# Side-chain replacements in a nanobody against 5-hydroxyisourate hydrolase

The target is 5-hydroxyisourate hydrolase from Paramuricea clavata.

Target sequence: MERFASKNDVDIESMLADKDSKSTKKATKQAVKILREYCAEKELPTEFENINKVELDNLLRHFYANARKKDGTLYSKSTMNSIRYGLARYLMNEKKVNIVEDVSFGSSNKVFSALLVELK

Starting nanobody, numbered sequentially rather than by an antibody scheme: DVQLQESGGGLVQAGGSLRLSCAASGSILNALFIGWWRQAPGKEREFVARIFGTGHTKLADSVKGRFTISIDSAENTLALQMNRLKPEDTAVYYCFADYGRDYWGQGTQVTVSS

All structures and outcomes described here are predictions from a structural model, and none has been verified by measurement.

1. On the matter of Ala31→Val in the binder's CDR1, predicted binding suffers badly. Ala31 makes a backbone hydrogen bond to target Asn58, whereas the valine variant cannot be placed reliably on the target. A branch so close to the main chain may crowd this part of the loop.

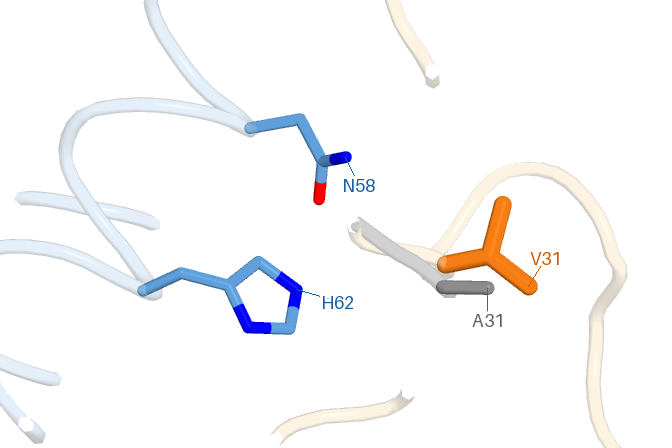
Ala31→Val laid onto the earlier design's pose, with the old side chain gray, the new one orange and target Asn58 and His62 blue. The close-ups each come from a single predicted structure, whose polar contacts are dashed; the description keeps to bonds found in a majority of the models.

2. Carrying Gly100→Phe in CDR3, the binder is essentially unchanged in predicted binding. Glycine only grazes target His62 and Asn66, while the ring lies against Arg61, His62 and Ala65 on a target helix. The added packing brings no clear benefit, so the starting design stays.

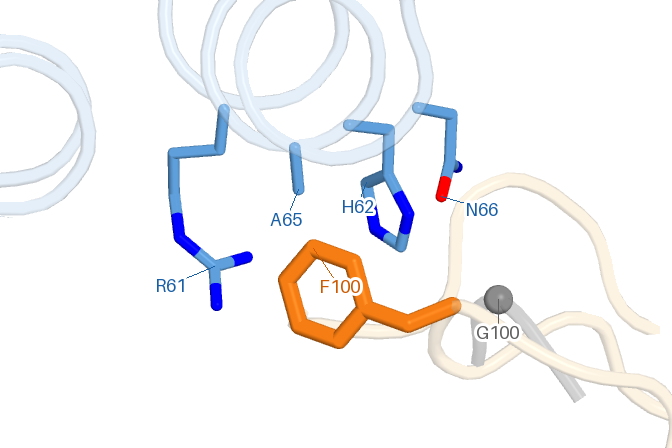
Gly100→Phe beside target Arg61, His62, Ala65 and Asn66.

3. Relative to the best design so far, His56→Asn in CDR2 strengthens the modelled association. Histidine rests on target Ile51 and hydrogen-bonds to Glu55. Asparagine sits against target Pro45 instead, and binder Leu32 gains contact with target Tyr38. The smaller residue may let the binder settle more favorably despite the lost hydrogen bond. Asn56 is carried forward.

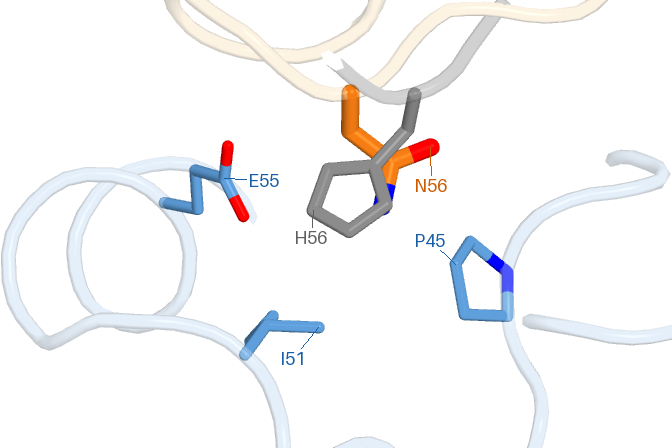
His56→Asn with target Pro45, Ile51 and Glu55.

4. After Gly100→Leu, the binder is expected to hold the target far more loosely than the best design so far does. Glycine's light contact with target His62 and Asn66 gives way to a complex too uncertain to interpret. A branched aliphatic group may fit this helix surface poorly.

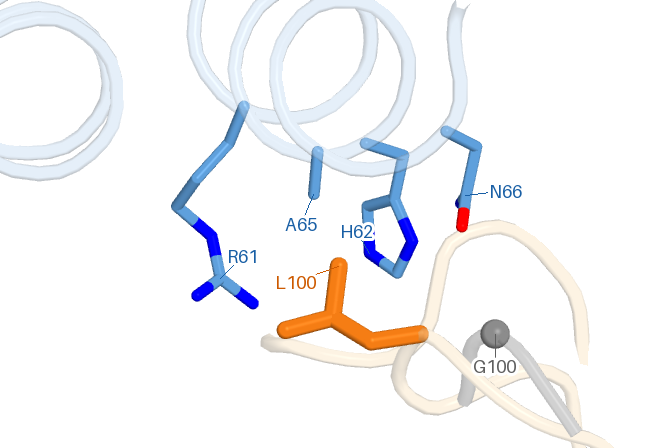
Gly100→Leu beside target Arg61, His62, Ala65 and Asn66.

5. Against the best design so far, Asn56→Leu loses heavily on predicted binding. Asparagine lies against target Pro45, but with leucine no dependable binding arrangement emerges. The two are similar in size, which suggests that polarity or the flat shape of the amide matters here.

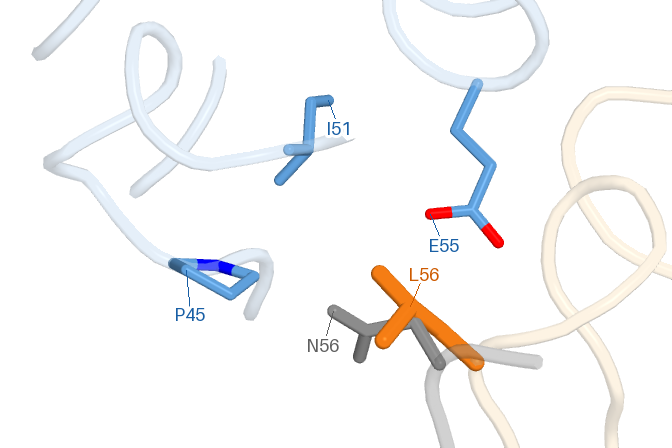
Asn56→Leu with target Pro45, Ile51 and Glu55.

6. When it comes to Ala31→Leu, computed binding gets much worse. Alanine's backbone hydrogen bond to target Asn58 can no longer be assessed, because the binder's position becomes uncertain. Moving the branch one carbon farther out than in valine apparently brings no relief.

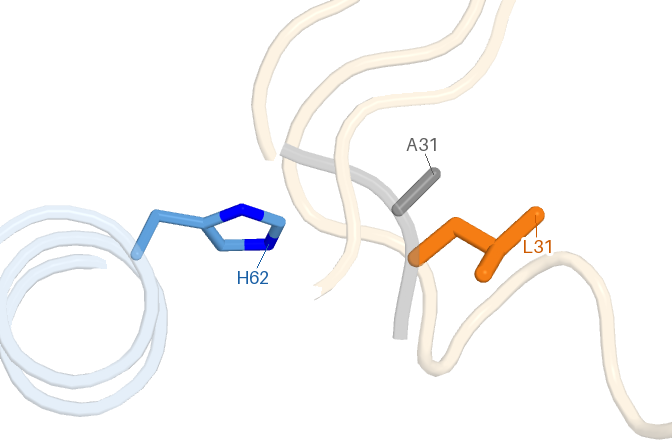
Ala31→Leu next to target His62.

7. With Ala31→Met, predicted binding suffers. The backbone hydrogen bond to target Asn58 survives and binder Tyr99 gains packing against target His62, so the contacts do not explain the loss. A flexible, unbranched chain may adapt to limited space better than valine or leucine, but alanine remains preferred and stays.

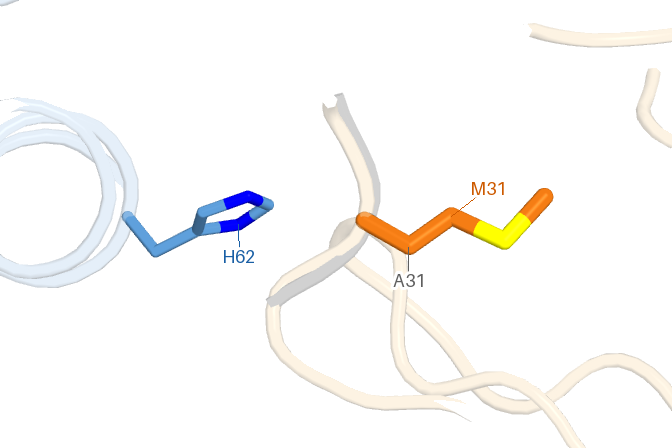
Ala31→Met next to target His62.

8. Carrying Phe33→His in CDR1, the binder is impaired in modelled binding. Both rings contact target Leu44, and histidine adds a hydrogen bond to the backbone of target Lys42. Binder Arg50 gains packing and a salt bridge with target Glu43, and binder Thr54 a backbone hydrogen bond to target Glu55. However, backbone hydrogen bonds are lost from binder Asn30 to target Arg61 and from binder Leu32 to target His62. That anchoring of CDR1 seems to be worth more than the new contacts.

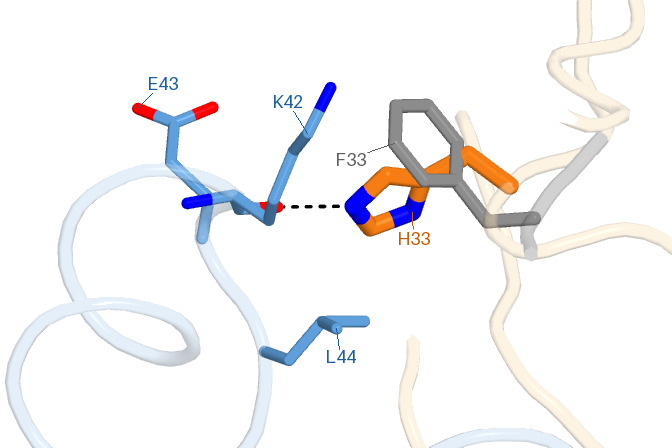
Phe33→His with target Lys42, Glu43 and Leu44.

9. Relative to the best design so far, which now contains Asn56, Gly100→Phe strengthens the predicted association. Where glycine only skims the helix, the ring again covers target Arg61, His62 and Ala65, and this time there is also a backbone hydrogen bond to target Asn66. Only Asn56 distinguishes this from variant 2, so it may seat the binder in a way that lets CDR3 engage fully. Phe100 is carried forward.

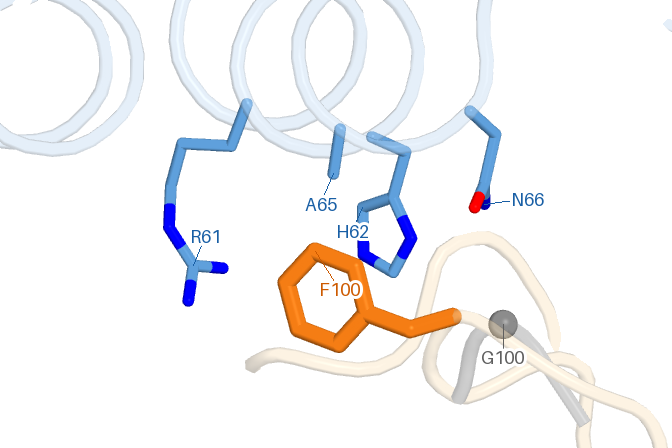
Gly100→Phe with target Arg61, His62, Ala65 and Asn66.

10. After Gly53→Tyr in CDR2, the binder is expected to hold on far more loosely. Glycine just brushes target Glu55, and the tyrosine variant finds no convincing position on the target. There may be no room for a ring, or the loop may need a backbone conformation that favors glycine.

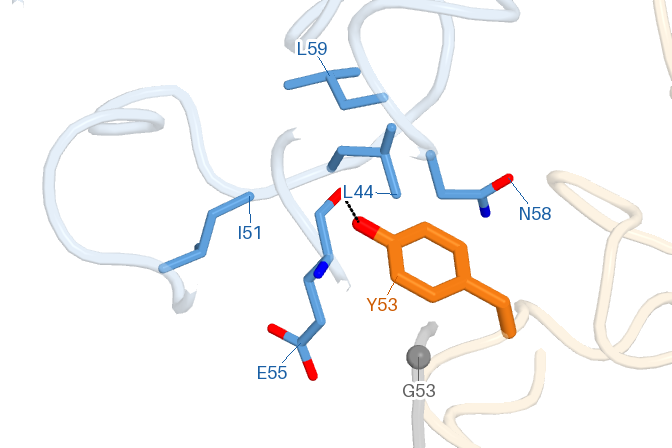
Gly53→Tyr among target Leu44, Ile51, Glu55, Asn58 and Leu59.

11. Against the best design so far, Gly55→Ser in CDR2 roughly ties on predicted binding. Glycine makes marginal contact with target Glu55, while serine has no lasting partner, and binder Phe33 loses its packing with target Leu44. Neither difference appears to matter much, and the replacement is not kept.

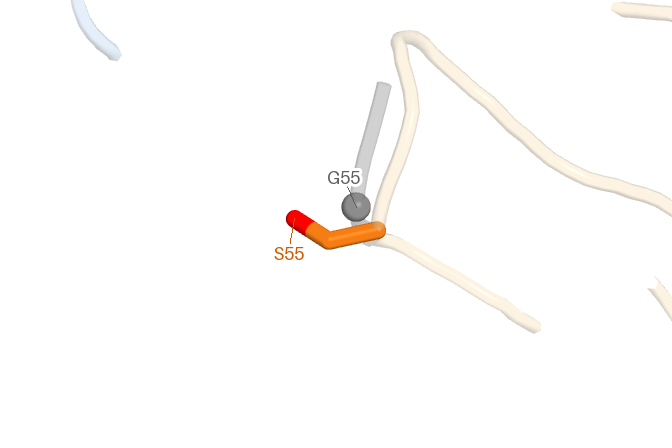
Gly55→Ser, with no target residue near enough to be drawn.

12. As for Ile34→Met in CDR1, computed binding gets much worse. Ile34 has no persistent contact with the target, yet replacing it leaves the complex poorly defined. Interface contacts cannot account for this, though isoleucine may support the loop from within the nanobody.

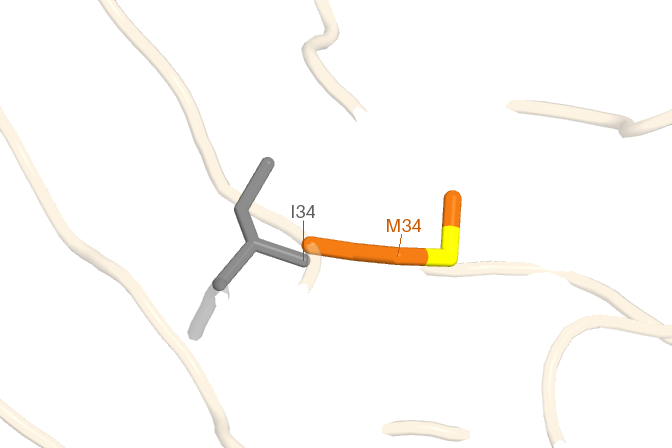
Ile34→Met, with no target residue near enough to be drawn.

13. On the matter of Leu32→Trp in CDR1, predicted binding suffers severely. Leucine nestles among target Tyr38, Lys42, Leu44, Leu59 and His62 and makes a backbone hydrogen bond to His62. With tryptophan there is no trustworthy placement, probably because the indole is too large for a pocket that leucine already fills.

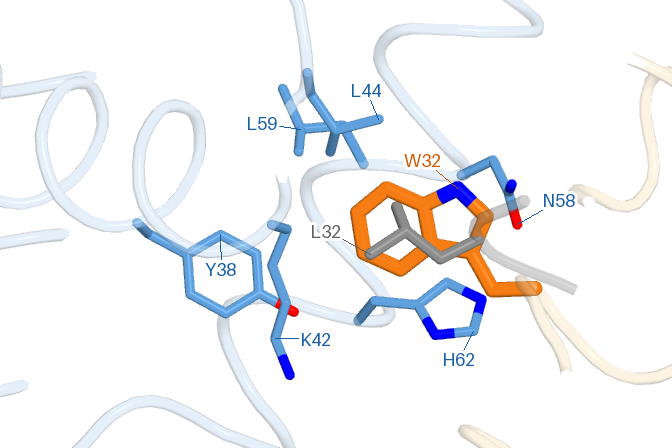
Leu32→Trp among target Tyr38, Lys42, Leu44, Asn58, Leu59 and His62.

14. Carrying Gly55→Asp, the binder is improved in modelled binding. Glycine hardly reaches target Glu55, and aspartate puts a negative charge close to that same carboxylate. This would ordinarily be repulsive, so the contacts do not explain the gain, although an effect on loop shape is possible. Asp55 is carried forward.

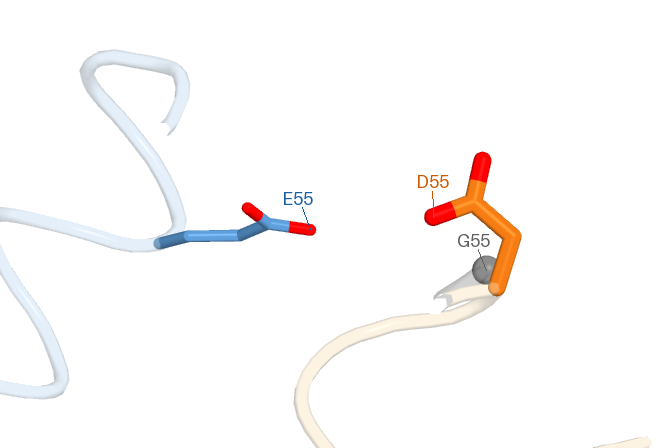
Binder Gly55→Asp near target Glu55.

15. Relative to the best design so far, Asn30→Gln in CDR1 leaves the predicted association about the same. Both residues make backbone hydrogen bonds to target Arg61 and His62, which presumably makes the extra side-chain methylene unimportant. Asn30 stays.

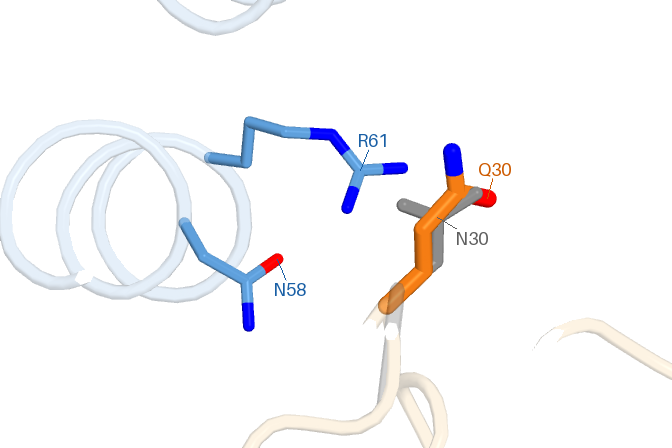
Asn30→Gln with target Asn58 and Arg61.

16. After Lys58→Gln in CDR2, the binder is expected to hold the target more loosely. Lysine forms a salt bridge with target Glu43, whereas glutamine hydrogen-bonds to that residue's backbone. Binder Arg50 gains a hydrogen bond to the backbone of target Lys42, and binder Phe33 loses contact with target Leu44. The new bonds apparently do not repay the lost charge pair and packing, so Lys58 stays.

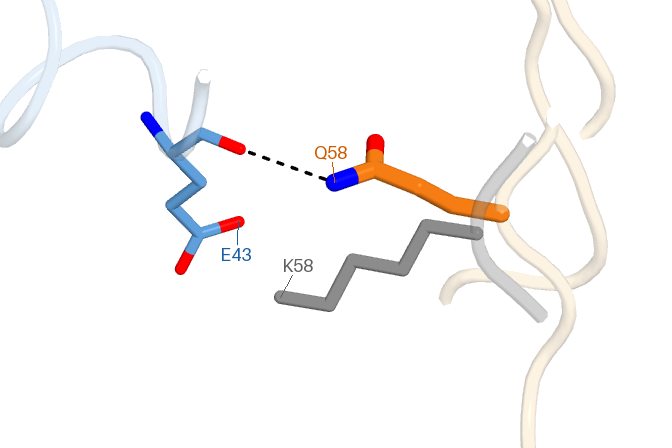
Lys58→Gln next to target Glu43.

The best design overall is variant 14, which carries Gly55→Asp/His56→Asn/Gly100→Phe. It is predicted to bind far better than the starting nanobody, with moderate confidence in the modelled interface.

Final sequence: DVQLQESGGGLVQAGGSLRLSCAASGSILNALFIGWWRQAPGKEREFVARIFGTDNTKLADSVKGRFTISIDSAENTLALQMNRLKPEDTAVYYCFADYFRDYWGQGTQVTVSS

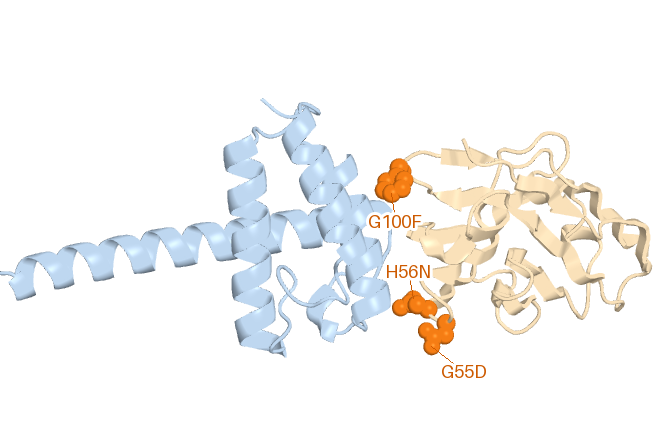
The final complex, with the target pale blue, the binder pale orange and the side chains of Gly55→Asp/His56→Asn/Gly100→Phe as orange spheres.

The predictions favor a binder whose CDR1 residues 30 to 32 make backbone hydrogen bonds to the target helix at Asn58, Arg61 and His62. That loop does best with a small alanine at 31, a pocket-filling leucine at 32, phenylalanine at 33 against target Leu44, and isoleucine at 34. Position 30 accepts either asparagine or glutamine.

In CDR2, binder Phe52 covers target Leu44, Pro45, Ile51 and Glu55, and binder Arg50 bonds to the backbone of target Glu43, though neither position is varied here. The models prefer glycine at 53, a small polar asparagine at 56, a positive charge at 58 facing target Glu43 and, for unclear reasons, aspartate at 55. In CDR3, Asp98, also unvaried, pairs with target Lys42, and a flat aromatic ring at 100 helps once Asn56 is present.

The predictions argue against extra bulk at binder positions 31, 32 and 53, leucine at 56 or 100, histidine at 33, methionine at 34 and removing the charge at 58. They also caution against accepting new contacts at the cost of CDR1's backbone hydrogen bonds.